# Changing a nanobody against CcmA, round by round

The target was the bacterial heme ABC exporter ATP-binding protein CcmA.

Target sequence: MEGIILESVSKTFRHRPALFNWLGREQRGETRALTSVSLTVSAGTVLVLLGPNGSGKTTLLKLVSTMLLPDHGWISVNGADTRKQAGKVRQNVGFAVVTERSFFPRLTARENLEFFAALDDVARKCRKQQVETILQQVGLSHAADRLVMKFSSGMWQRLGIARALLKNPSVILLDEPTRSLDPGSATQFFDLVRTLAAQGAAVILATHSFQEALAVGDFVAVLDHGRLSAFRSLSALQQEEKLRSFYFESTGDFEESAQLVSRGA

Starting nanobody (VHH): EVQLVESGGGLVQPGGSLTLSCAASGFNIRILFMAWYRQAPGKKRELVAGIDSGDRTVYMDSVKGRFTISRDNAKNSVYLQMNSLRAEDTAVYYCAALISTGGRASDYWGQGTLVTVSS

Computed backbone of the complex, before any changes:
Amino acid sequence: MEGIILESVSKTFRHRPALFNWLGREQRGETRALTSVSLTVSAGTVLVLLGPNGSGKTTLLKLVSTMLLPDHGWISVNGADTRKQAGKVRQNVGFAVVTERSFFPRLTARENLEFFAALDDVARKCRKQQVETILQQVGLSHAADRLVMKFSSGMWQRLGIARALLKNPSVILLDEPTRSLDPGSATQFFDLVRTLAAQGAAVILATHSFQEALAVGDFVAVLDHGRLSAFRSLSALQQEEKLRSFYFESTGDFEESAQLVSRGA
Amino acid sequence: EVQLVESGGGLVQPGGSLTLSCAASGFNIRILFMAWYRQAPGKKRELVAGIDSGDRTVYMDSVKGRFTISRDNAKNSVYLQMNSLRAEDTAVYYCAALISTGGRASDYWGQGTLVTVSS
């Protein structure tokens, strides 16, 4: 079993056009979120996924997690096909989605995590300890008995990460997991990610931060307009300036201090 | 306006049975999780049983084997069949549901229904 494999994966979303336009208008609104993306993430490695907003990063994570199914191509998670064996894939995947807040706001963080740990079949004898360990790892021990409705957006994000880790998944998907963390908490989270990878997990971490990529990643993949525009070992890009240049050469994004006008071939 | 309504509470002898029900009402709702919590006087509330949209269930240790949670998607309802009731099961039982409307989930709680187990 080799972690995560995407082979020629495409995904298109179609918008429902205005009813009044269908007789005289041929153009449907559609977004090609991914076009023919192939990549592999081996067990024990961290792939950092870079790209502008709207480049397909979150769509790729949702496809690997079985929240979406590909229109073309296939995806394998530890040898299980995400379409044909979705239940088996979900047993092995932990996914922290920044935009989904599926917690009981009037329960505490501890009560929420215990509920979801039980639903994810965490062994009863280990359940309370696992919840305590995970709360500590995401920096929420101090708020364990606080109602989630009182949480800041950053605390909600940490709780989402905690939920993704409860079942000790072999595949971990992280969508901008440090966006609301202070620098100290972000460093502790990266140490956790490296530890999980060292124990055999395959990790995809989507971020906009070059510093985060260098701190945690083994490989970088750049998405641009739904296509995989570059893939490289981060050992070859050991400095932020080199990674930044690699990124801008691979995309047309010039919003930050970029002096280069470039697009990868 | 989502509302949860519990029913089925009451007085029952030890060893007896009750069925609690909880019905969710509202338009364009999608129920993600439903659970029963209980709170006895002077104690913290505790999870009794829960069920998700895929019929996975959870039970607290003291009720496992005696209580059964089930749901009826057509009626947006969840049921708690309580058998072999004991005095320690005496509590106010609350239905809680995590319900998505328009892609954002929030919880909703019923007003509670009293279960008294007494001879």
């Amino acid at each position: 079993m080799e972690g995560i494999i995407l082979e020629s994966v495409s995904k298109t979303f179609r918008h429902r056009p205005a009813l009044f336009n269908w007789l005289g208008r041929e153009q449907r609104g559609e977004t090609r979120a991914l076009t023919s993306v192939s990549l592999t993430v081996s067990a024990g490695t961290v792939l950092v996924l870079l790209g502008p907003n709207g480049s397909g990063k979150t769509t790729l994570l949702k496809l690997v997690s079985t929240m979406l199914l590909p229109d073309h191509g296939w995806i394998s998670v530890n040898g299980a096909d995400t379409r044909k064996q979705a239940g088996k894939v979900r047993q092995n995947v932990g996914f922290a989605v920044v935009t989904e807040r599926s917690f009981f706001p009037r329960l505490t963080a501890r009560e929420n995590l215990e509920f979801f740990a039980a639903l994810d079949d965490v062994a009863r004898k280990c359940r309370k300890q696992q919840v305590e360990t995970i709360l500590q790892q995401v920096g929420l021990s101090h708020a364990a008995d606080r109602l989630v409705m009182k949480f800041s957006s950053g605390m909600w994000q940490r709780l989402g990460i905690a939920r993704a880790l409860l079942k000790n998944p072999s595949v971990i998907l992280l969508d901008e997991p440090t966006r609301s963390l202070d620098p100290g908490s972000a460093t502790q989270f990266f140490d956790l990610v490296r530890t999980l990878a060292a124990q055999g997990a395959a990790v995809i971490l989507a971020t906009h931060s070059f510093q985060e990529a260098l701190a945690v990643g083994d490989f970088v993949a750049v998405l641009d307009h739904g296509r995989l525009s570059a893939f490289r070992s981060l050992s070859a890009l050991q400095q932020e300036e080199k990674l930044r240049s690699f990124y801008f050469e691979s995309t047309g994004d010039f919003e930050e201090s970029a002096q280069l006008v470039s697009r990868g071939a | 306006e989502v509302q949860l309504v519990e029913s089925g509470g009451g007085l029952v002898q030890p060893g007896g049975s009750l069925t609690l029900s909880c019905a969710a009402s509202g338009f364009n709702i999608r129920i993600l999780f439903m659970a029963w919590y209980r709170q006895a006087p002077g104690k913290k509330r505790e999870l009794v049983a829960g069920i998700d949209s895929g019929d996975r269930t959870v039970y607290m240790d003291s009720v496992k084997g005696r209580f059964t949670i089930s749901r009826d998607n057509a009626k947006n309802s969840v049921y708690l069949q309580m058998n072999s009731l004991r005095a320690e099961d005496t509590a106010v039982y609350y239905c809680a549901a995590l319900i998505s409307t328009g892609g954002r989930a929030s919880d909703y709680w019923g007003q509670g229904t009293l279960v008294t187990v007494s001879s």

All structures and binding outcomes here were predicted by computation, and none was measured.

## Round 1: F33→P

F33→P was predicted to hurt binding badly. In the starting design, F33 in the binder's CDR1 rested against a hydrophobic patch formed by the target's F104, F115, F116 and L119. The proline variant could not be placed reliably on the target, so its contacts were unknown.

Proline has no aromatic ring to cover such a patch, and it also restricts the backbone. Either effect could have been responsible. The starting design remained the running best.

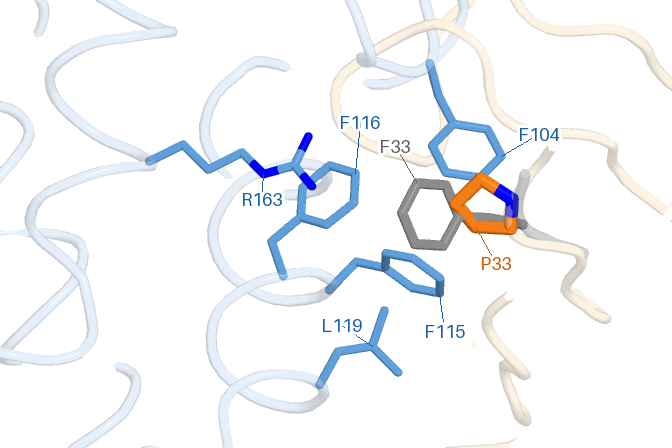
F33→P laid onto the earlier pose, with the old side chain in gray, the new one in orange, and target residues F104, F115, F116 and L119 in blue. These views use one predicted model apiece and draw its polar contacts as dashes; only those that persist from model to model count as bonds in the text.

## Round 2: L98→W

With L98→W, the binder's modelled hold on the target loosened sharply. L98 in CDR3 had fitted against the target loop at S102, F103 and F104, and the tryptophan version yielded no trustworthy binding arrangement.

Both side chains are hydrophobic, so size or shape was the likelier problem: a rigid indole may not fit where leucine lies close against a loop. L98 was kept.

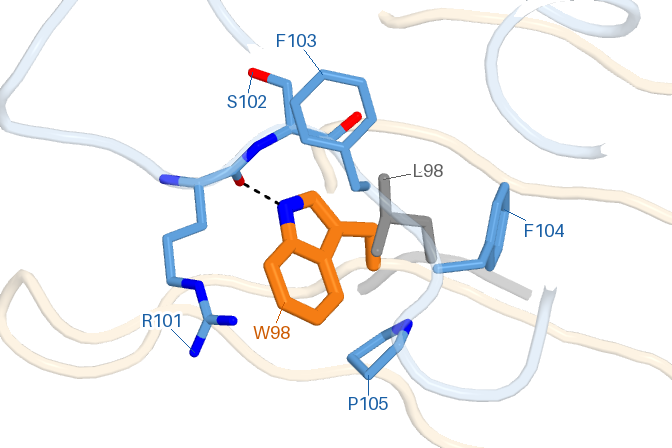
L98→W beside the target stretch from R101 to P105.

## Round 3: R104→D/D107→I

Given R104→D/D107→I, the variant was expected to bind far less well than the running best. Both changes lay in CDR3. The binder's R104 had been near the target's R101, so reversing its charge could in principle have relieved a repulsion. The binder's D107, however, had lain against the target's F104, P105 and R106, with a salt bridge to R106 and a hydrogen bond to its backbone.

Isoleucine can supply neither of those side-chain bonds. That was a plausible cause, but the variant had no dependable pose and the two changes could not be separated. Both were dropped.

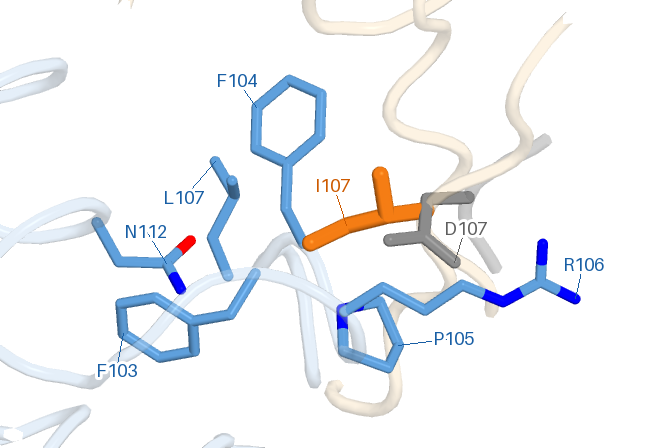
D107→I overlaid on the earlier pose, near target residues F104, P105, R106 and L107.

## Round 4: F33→Y/A97→Y

Computed against the running best, F33→Y/A97→Y came out strongly negative for binding. The binder's F33 had covered the hydrophobic patch, while A97 in CDR3 had only grazed the target's F104. No convincing complex emerged for the variant.

The pair added a polar hydroxyl at one position and a whole ring at the other, both near the target's F104. Crowding or a buried hydroxyl could have explained the loss. Neither change was carried forward.

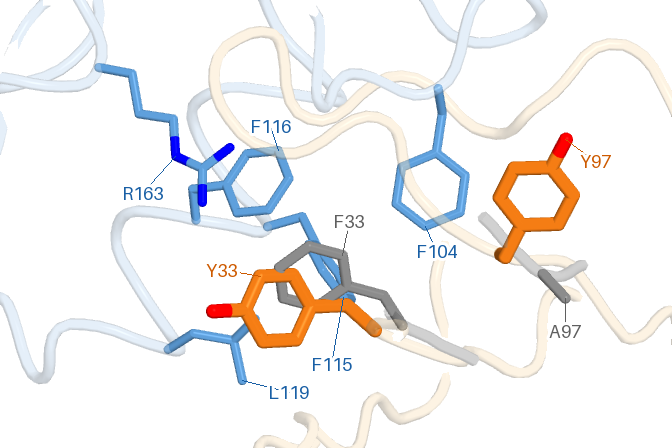
F33→Y/A97→Y superimposed on the earlier pose, with target residues F104, F115, F116 and L119.

## Round 5: V58→A

V58→A seemed, in the prediction, to help binding a great deal. V58 in CDR2 had leaned on A118 and L119 in a target helix, and alanine kept the same partners. Elsewhere, the binder's A35 came into contact with the target's F115.

Valine branches right next to the backbone, so trimming it may have let the helix settle closer to the nanobody. The new contact at A35 fitted that reading. This variant became the running best.

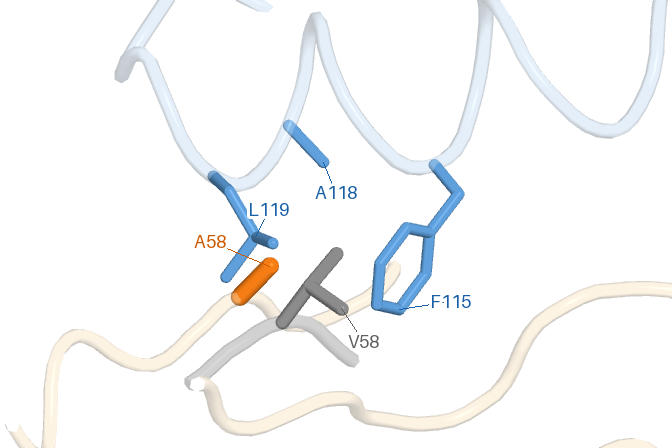
V58→A next to target residues F115, A118 and L119.

## Round 6: G50→M

With G50→M, the predicted grip on the target became much weaker. G50 in CDR2 had made only glancing contact with the target's F115 and L119, and the methionine variant could not be positioned with any certainty.

Light contact at a glycine can look like an empty pocket. Here the absence of a side chain may instead have been what left room for the target helix. G50 stayed.

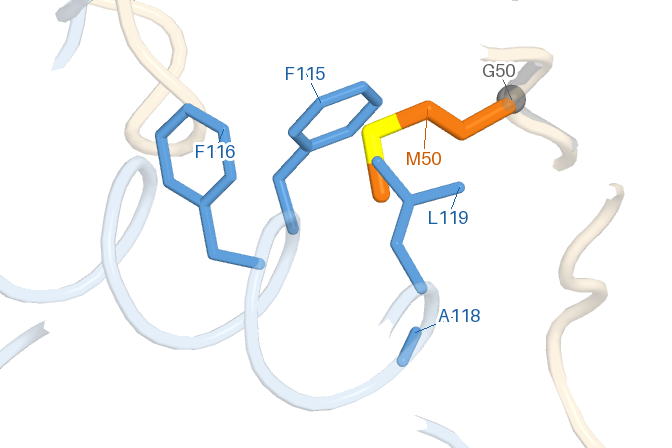
G50→M laid onto the earlier pose, facing target residues F115, F116, A118 and L119.

## Round 7: F33→A/A58→V

Given F33→A/A58→V, binding was expected to fall far short of the running best. The binder's F33 had met the target's F104, F115, F116 and L119, and its A58 had met A118 and L119. The variant's placement was too uncertain to read new contacts from.

Restoring valine undid the gain of round 5, and removing the ring probably cost hydrophobic packing too, although the share of each was unknown. The pair was discarded.

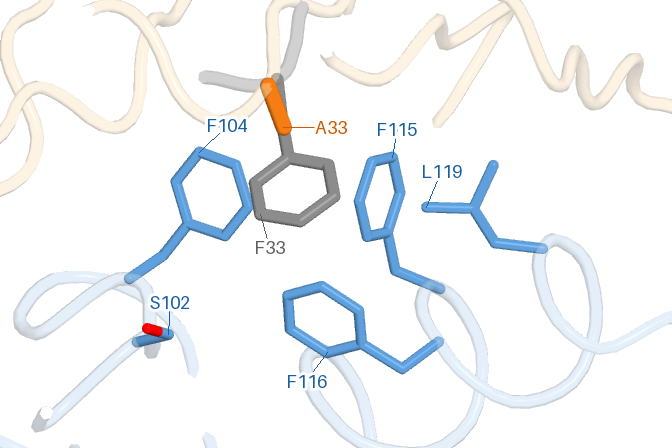
F33→A with target residues S102, F104, F115, F116 and L119.

## Round 8: F33→W/I51→W

The computed outcome for F33→W/I51→W was heavily unfavorable for binding. The binder's W33 still reached the target's F104, F115 and F116, but it lost L119 and picked up S102 and R163. In CDR2, position 51 traded a faint contact with the target's L119 for an equally faint one with F115.

The larger ring at 33 appeared to spill toward polar neighbors, which may have suited it poorly. The bulk at 51 could also have disturbed CDR2. The running best did not change.

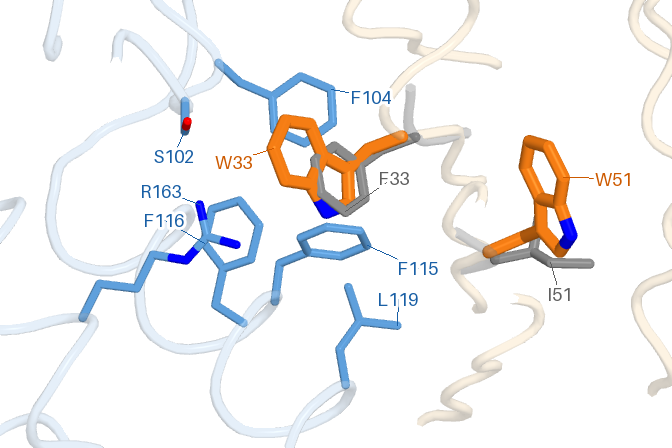
F33→W/I51→W among target residues S102, F104, F115, F116, L119 and R163.

## Round 9: A97→F

A97→F looked very harmful to predicted binding. The binder's A97 had just brushed the target's F104, and with phenylalanine there was no credible pose to inspect.

This time position 97 was changed alone, showing that a ring there was enough to spoil the prediction. Together with the tyrosine in round 4, that suggested little spare room at the base of CDR3. Alanine was retained.

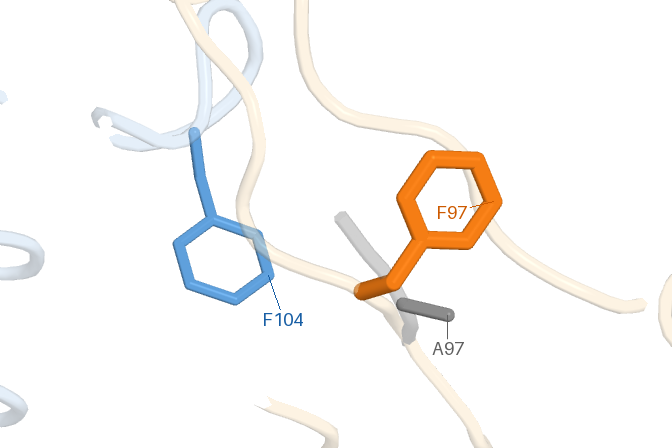
A97→F overlaid on the earlier pose, beside the target's F104.

## Round 10: D107→V

With D107→V, the computed hold on the target slackened greatly. In the running best, the binder's D107 had sat along the target's F104, P105 and R106, securing R106 through a salt bridge and hydrogen bonds involving the backbone. The valine variant gave no reliable complex.

Valine is close to aspartate in size, but its side chain has no charge and accepts no hydrogen bonds. Losing those interactions was the likely cause, which would also fit the isoleucine in round 3. D107 was kept.

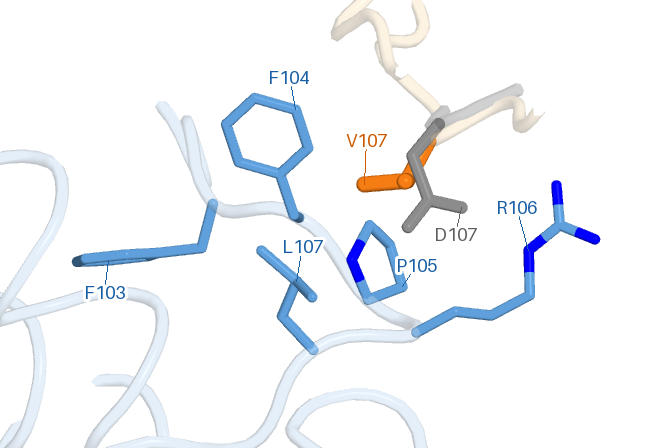
D107→V superimposed on the earlier pose, along the target loop from F103 to L107.

## Round 11: R56→K

Given R56→K, the variant was expected to bind about as well as the running best. R56 in CDR2 had rested on the target's L119, hydrogen-bonded to its backbone and formed a salt bridge with D120. Lysine preserved the interactions with L119 and paired with the target's D121 instead.

Either long, positive side chain seemed able to serve this acidic spot. With no clear gain, the running best kept R56.

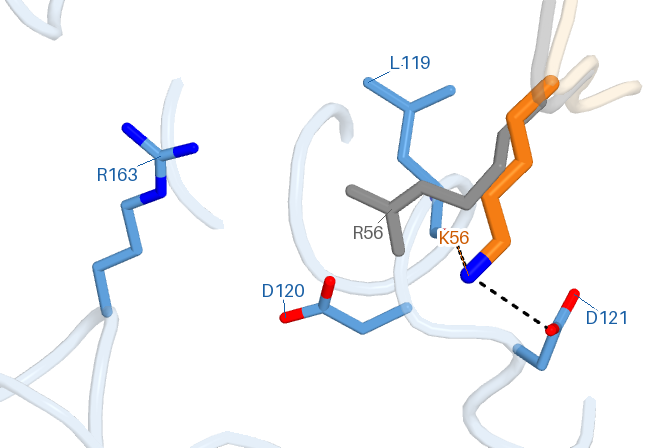
R56→K near target residues L119, D120 and D121.

## Round 12: S100→E/S106→T

Computed against the running best, S100→E/S106→T came out positive for binding. Neither of these CDR3 serines had been in consistent contact with the target. Afterward, the binder's E100 still had no steady partner, and its T106 only skimmed the target's P105.

The contacts did not really explain the gain. A shift in loop shape or overall charge was possible, but neither change could be credited alone. Both joined A58 in the new running best.

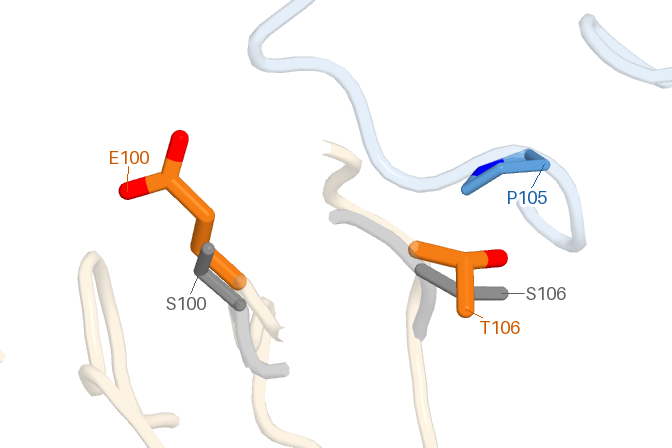
S100→E/S106→T shown with the target's P105.

## Round 13: R56→Y

R56→Y appeared to hurt binding in the model. The binder's arginine had provided packing against the target's L119, a hydrogen bond to its backbone and a salt bridge to D120. Tyrosine retained only a light touch on L119.

Since lysine had been tolerated, the position probably needed a positive charge on a flexible chain, which a neutral ring could not offer. The change was dropped.

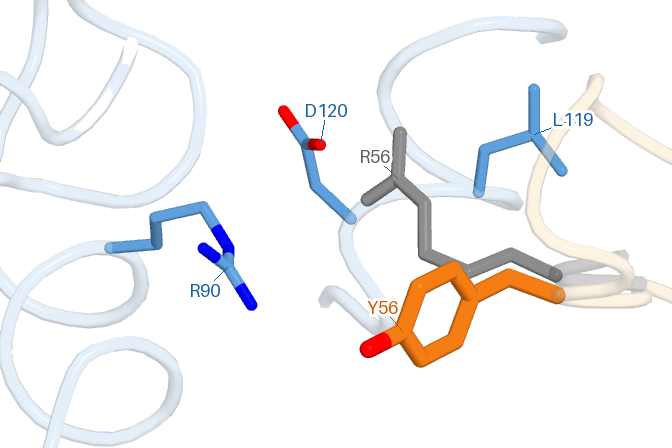
R56→Y with target residues R90, L119 and D120.

## Round 14: F33→A/R56→K

With F33→A/R56→K, the binder's predicted hold loosened by a wide margin. Its A33 reached only the target's F115, giving up F104, F116 and L119. Its K56 kept the hydrogen bond to the target's L119 backbone and the salt bridge to D120, though it no longer lay against L119.

R56→K alone had been roughly neutral on the previous running best, so the missing ring was the likelier cause. Neither change was adopted.

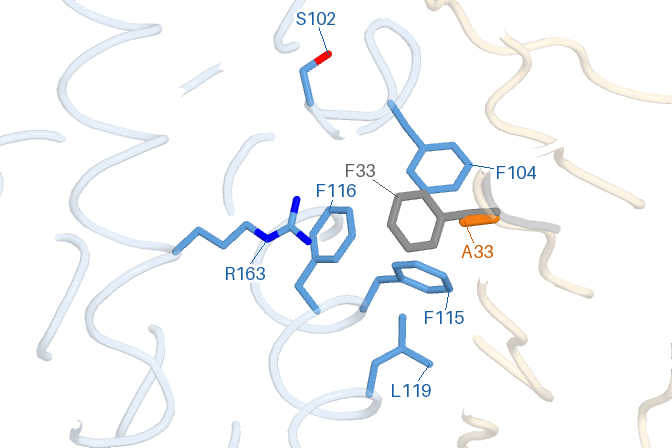
F33→A facing target residues F104, F115, F116, L119 and R163.

## Round 15: L32→P/A58→V

Given L32→P/A58→V, the variant was expected to trail the running best badly in binding. In CDR1, proline lost the marginal contact that L32 had made with the target's S102. The binder's V58 still met the target's A118 and L119, but its R56 stopped packing against L119.

That was consistent with valine holding the helix slightly away, as round 5 had suggested. Proline might also have distorted CDR1 right beside F33, so the blame could not be assigned. Both changes were rejected.

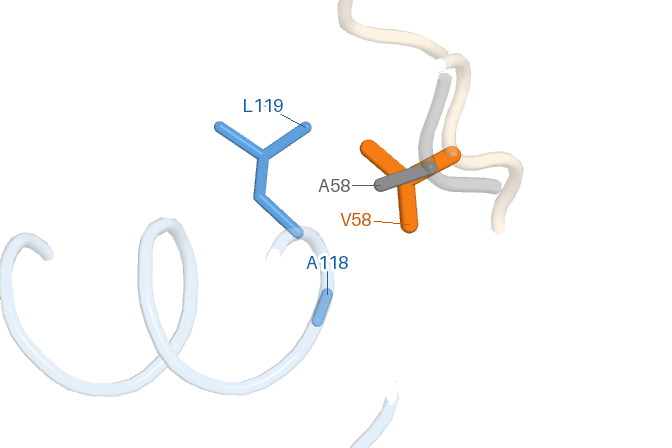
A58→V against target residues A118 and L119.

## Round 16: F33→A/T106→S

Compared with the running best, the computed result for F33→A/T106→S was negative for binding. The binder's A33 contacted the target's F104 and F115 but lost F116 and L119, while its S106 brushed P105 much as threonine had. The binder's R56 also lost its hydrogen bond to the target's L119 backbone.

Poorer coverage of the hydrophobic patch again seemed likely, though T106→S may have contributed. The drop was milder than in the other rounds with F33→A, but the running best stood.

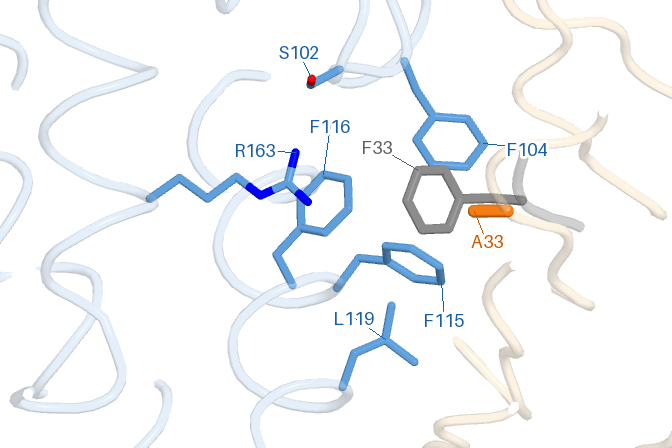
F33→A amid target residues S102, F104, F115, F116 and L119.

## The best design and what the target favored

The best design carried V58→A/S100→E/S106→T. It was predicted to bind far better than the starting nanobody, with moderate confidence in the modelled interface.

Final sequence: EVQLVESGGGLVQPGGSLTLSCAASGFNIRILFMAWYRQAPGKKRELVAGIDSGDRTAYMDSVKGRFTISRDNAKNSVYLQMNSLRAEDTAVYYCAALIETGGRATDYWGQGTLVTVSS

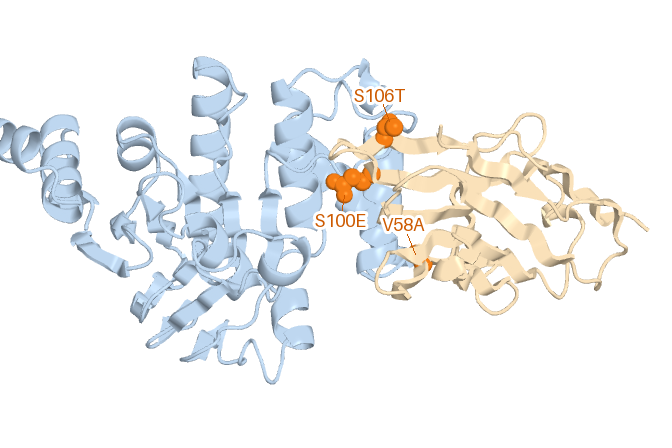
The whole final complex, with the target in pale blue, the binder in pale orange, and the side chains changed by V58→A/S100→E/S106→T as orange spheres.

The predictions favored a closely fitted hydrophobic center. On the binder, that meant phenylalanine at 33 over the target's F104, F115, F116 and L119, and leucine at 98 against the target loop from S102 to F104. Framework residues, which were never varied, extended the surface: L47 met the target's F115, while Y37, R45 and W109 met its L107.

Around that center, the predictions favored complementary charges: aspartate at binder position 107 for the target's R106, and arginine or lysine at 56 for the target's D120 or D121. The binder's D61, also untested, paired with the target's R124. In CDR3, E100 and T106 were favored as a pair, for reasons the contacts left open.

The models also preferred small residues where the binder approached the target closely, namely alanine at 58, glycine at 50 and alanine at 97. They argued against adding bulk at those positions or at 98, against removing the charge at 56 or 107, and against every tested variant that replaced F33.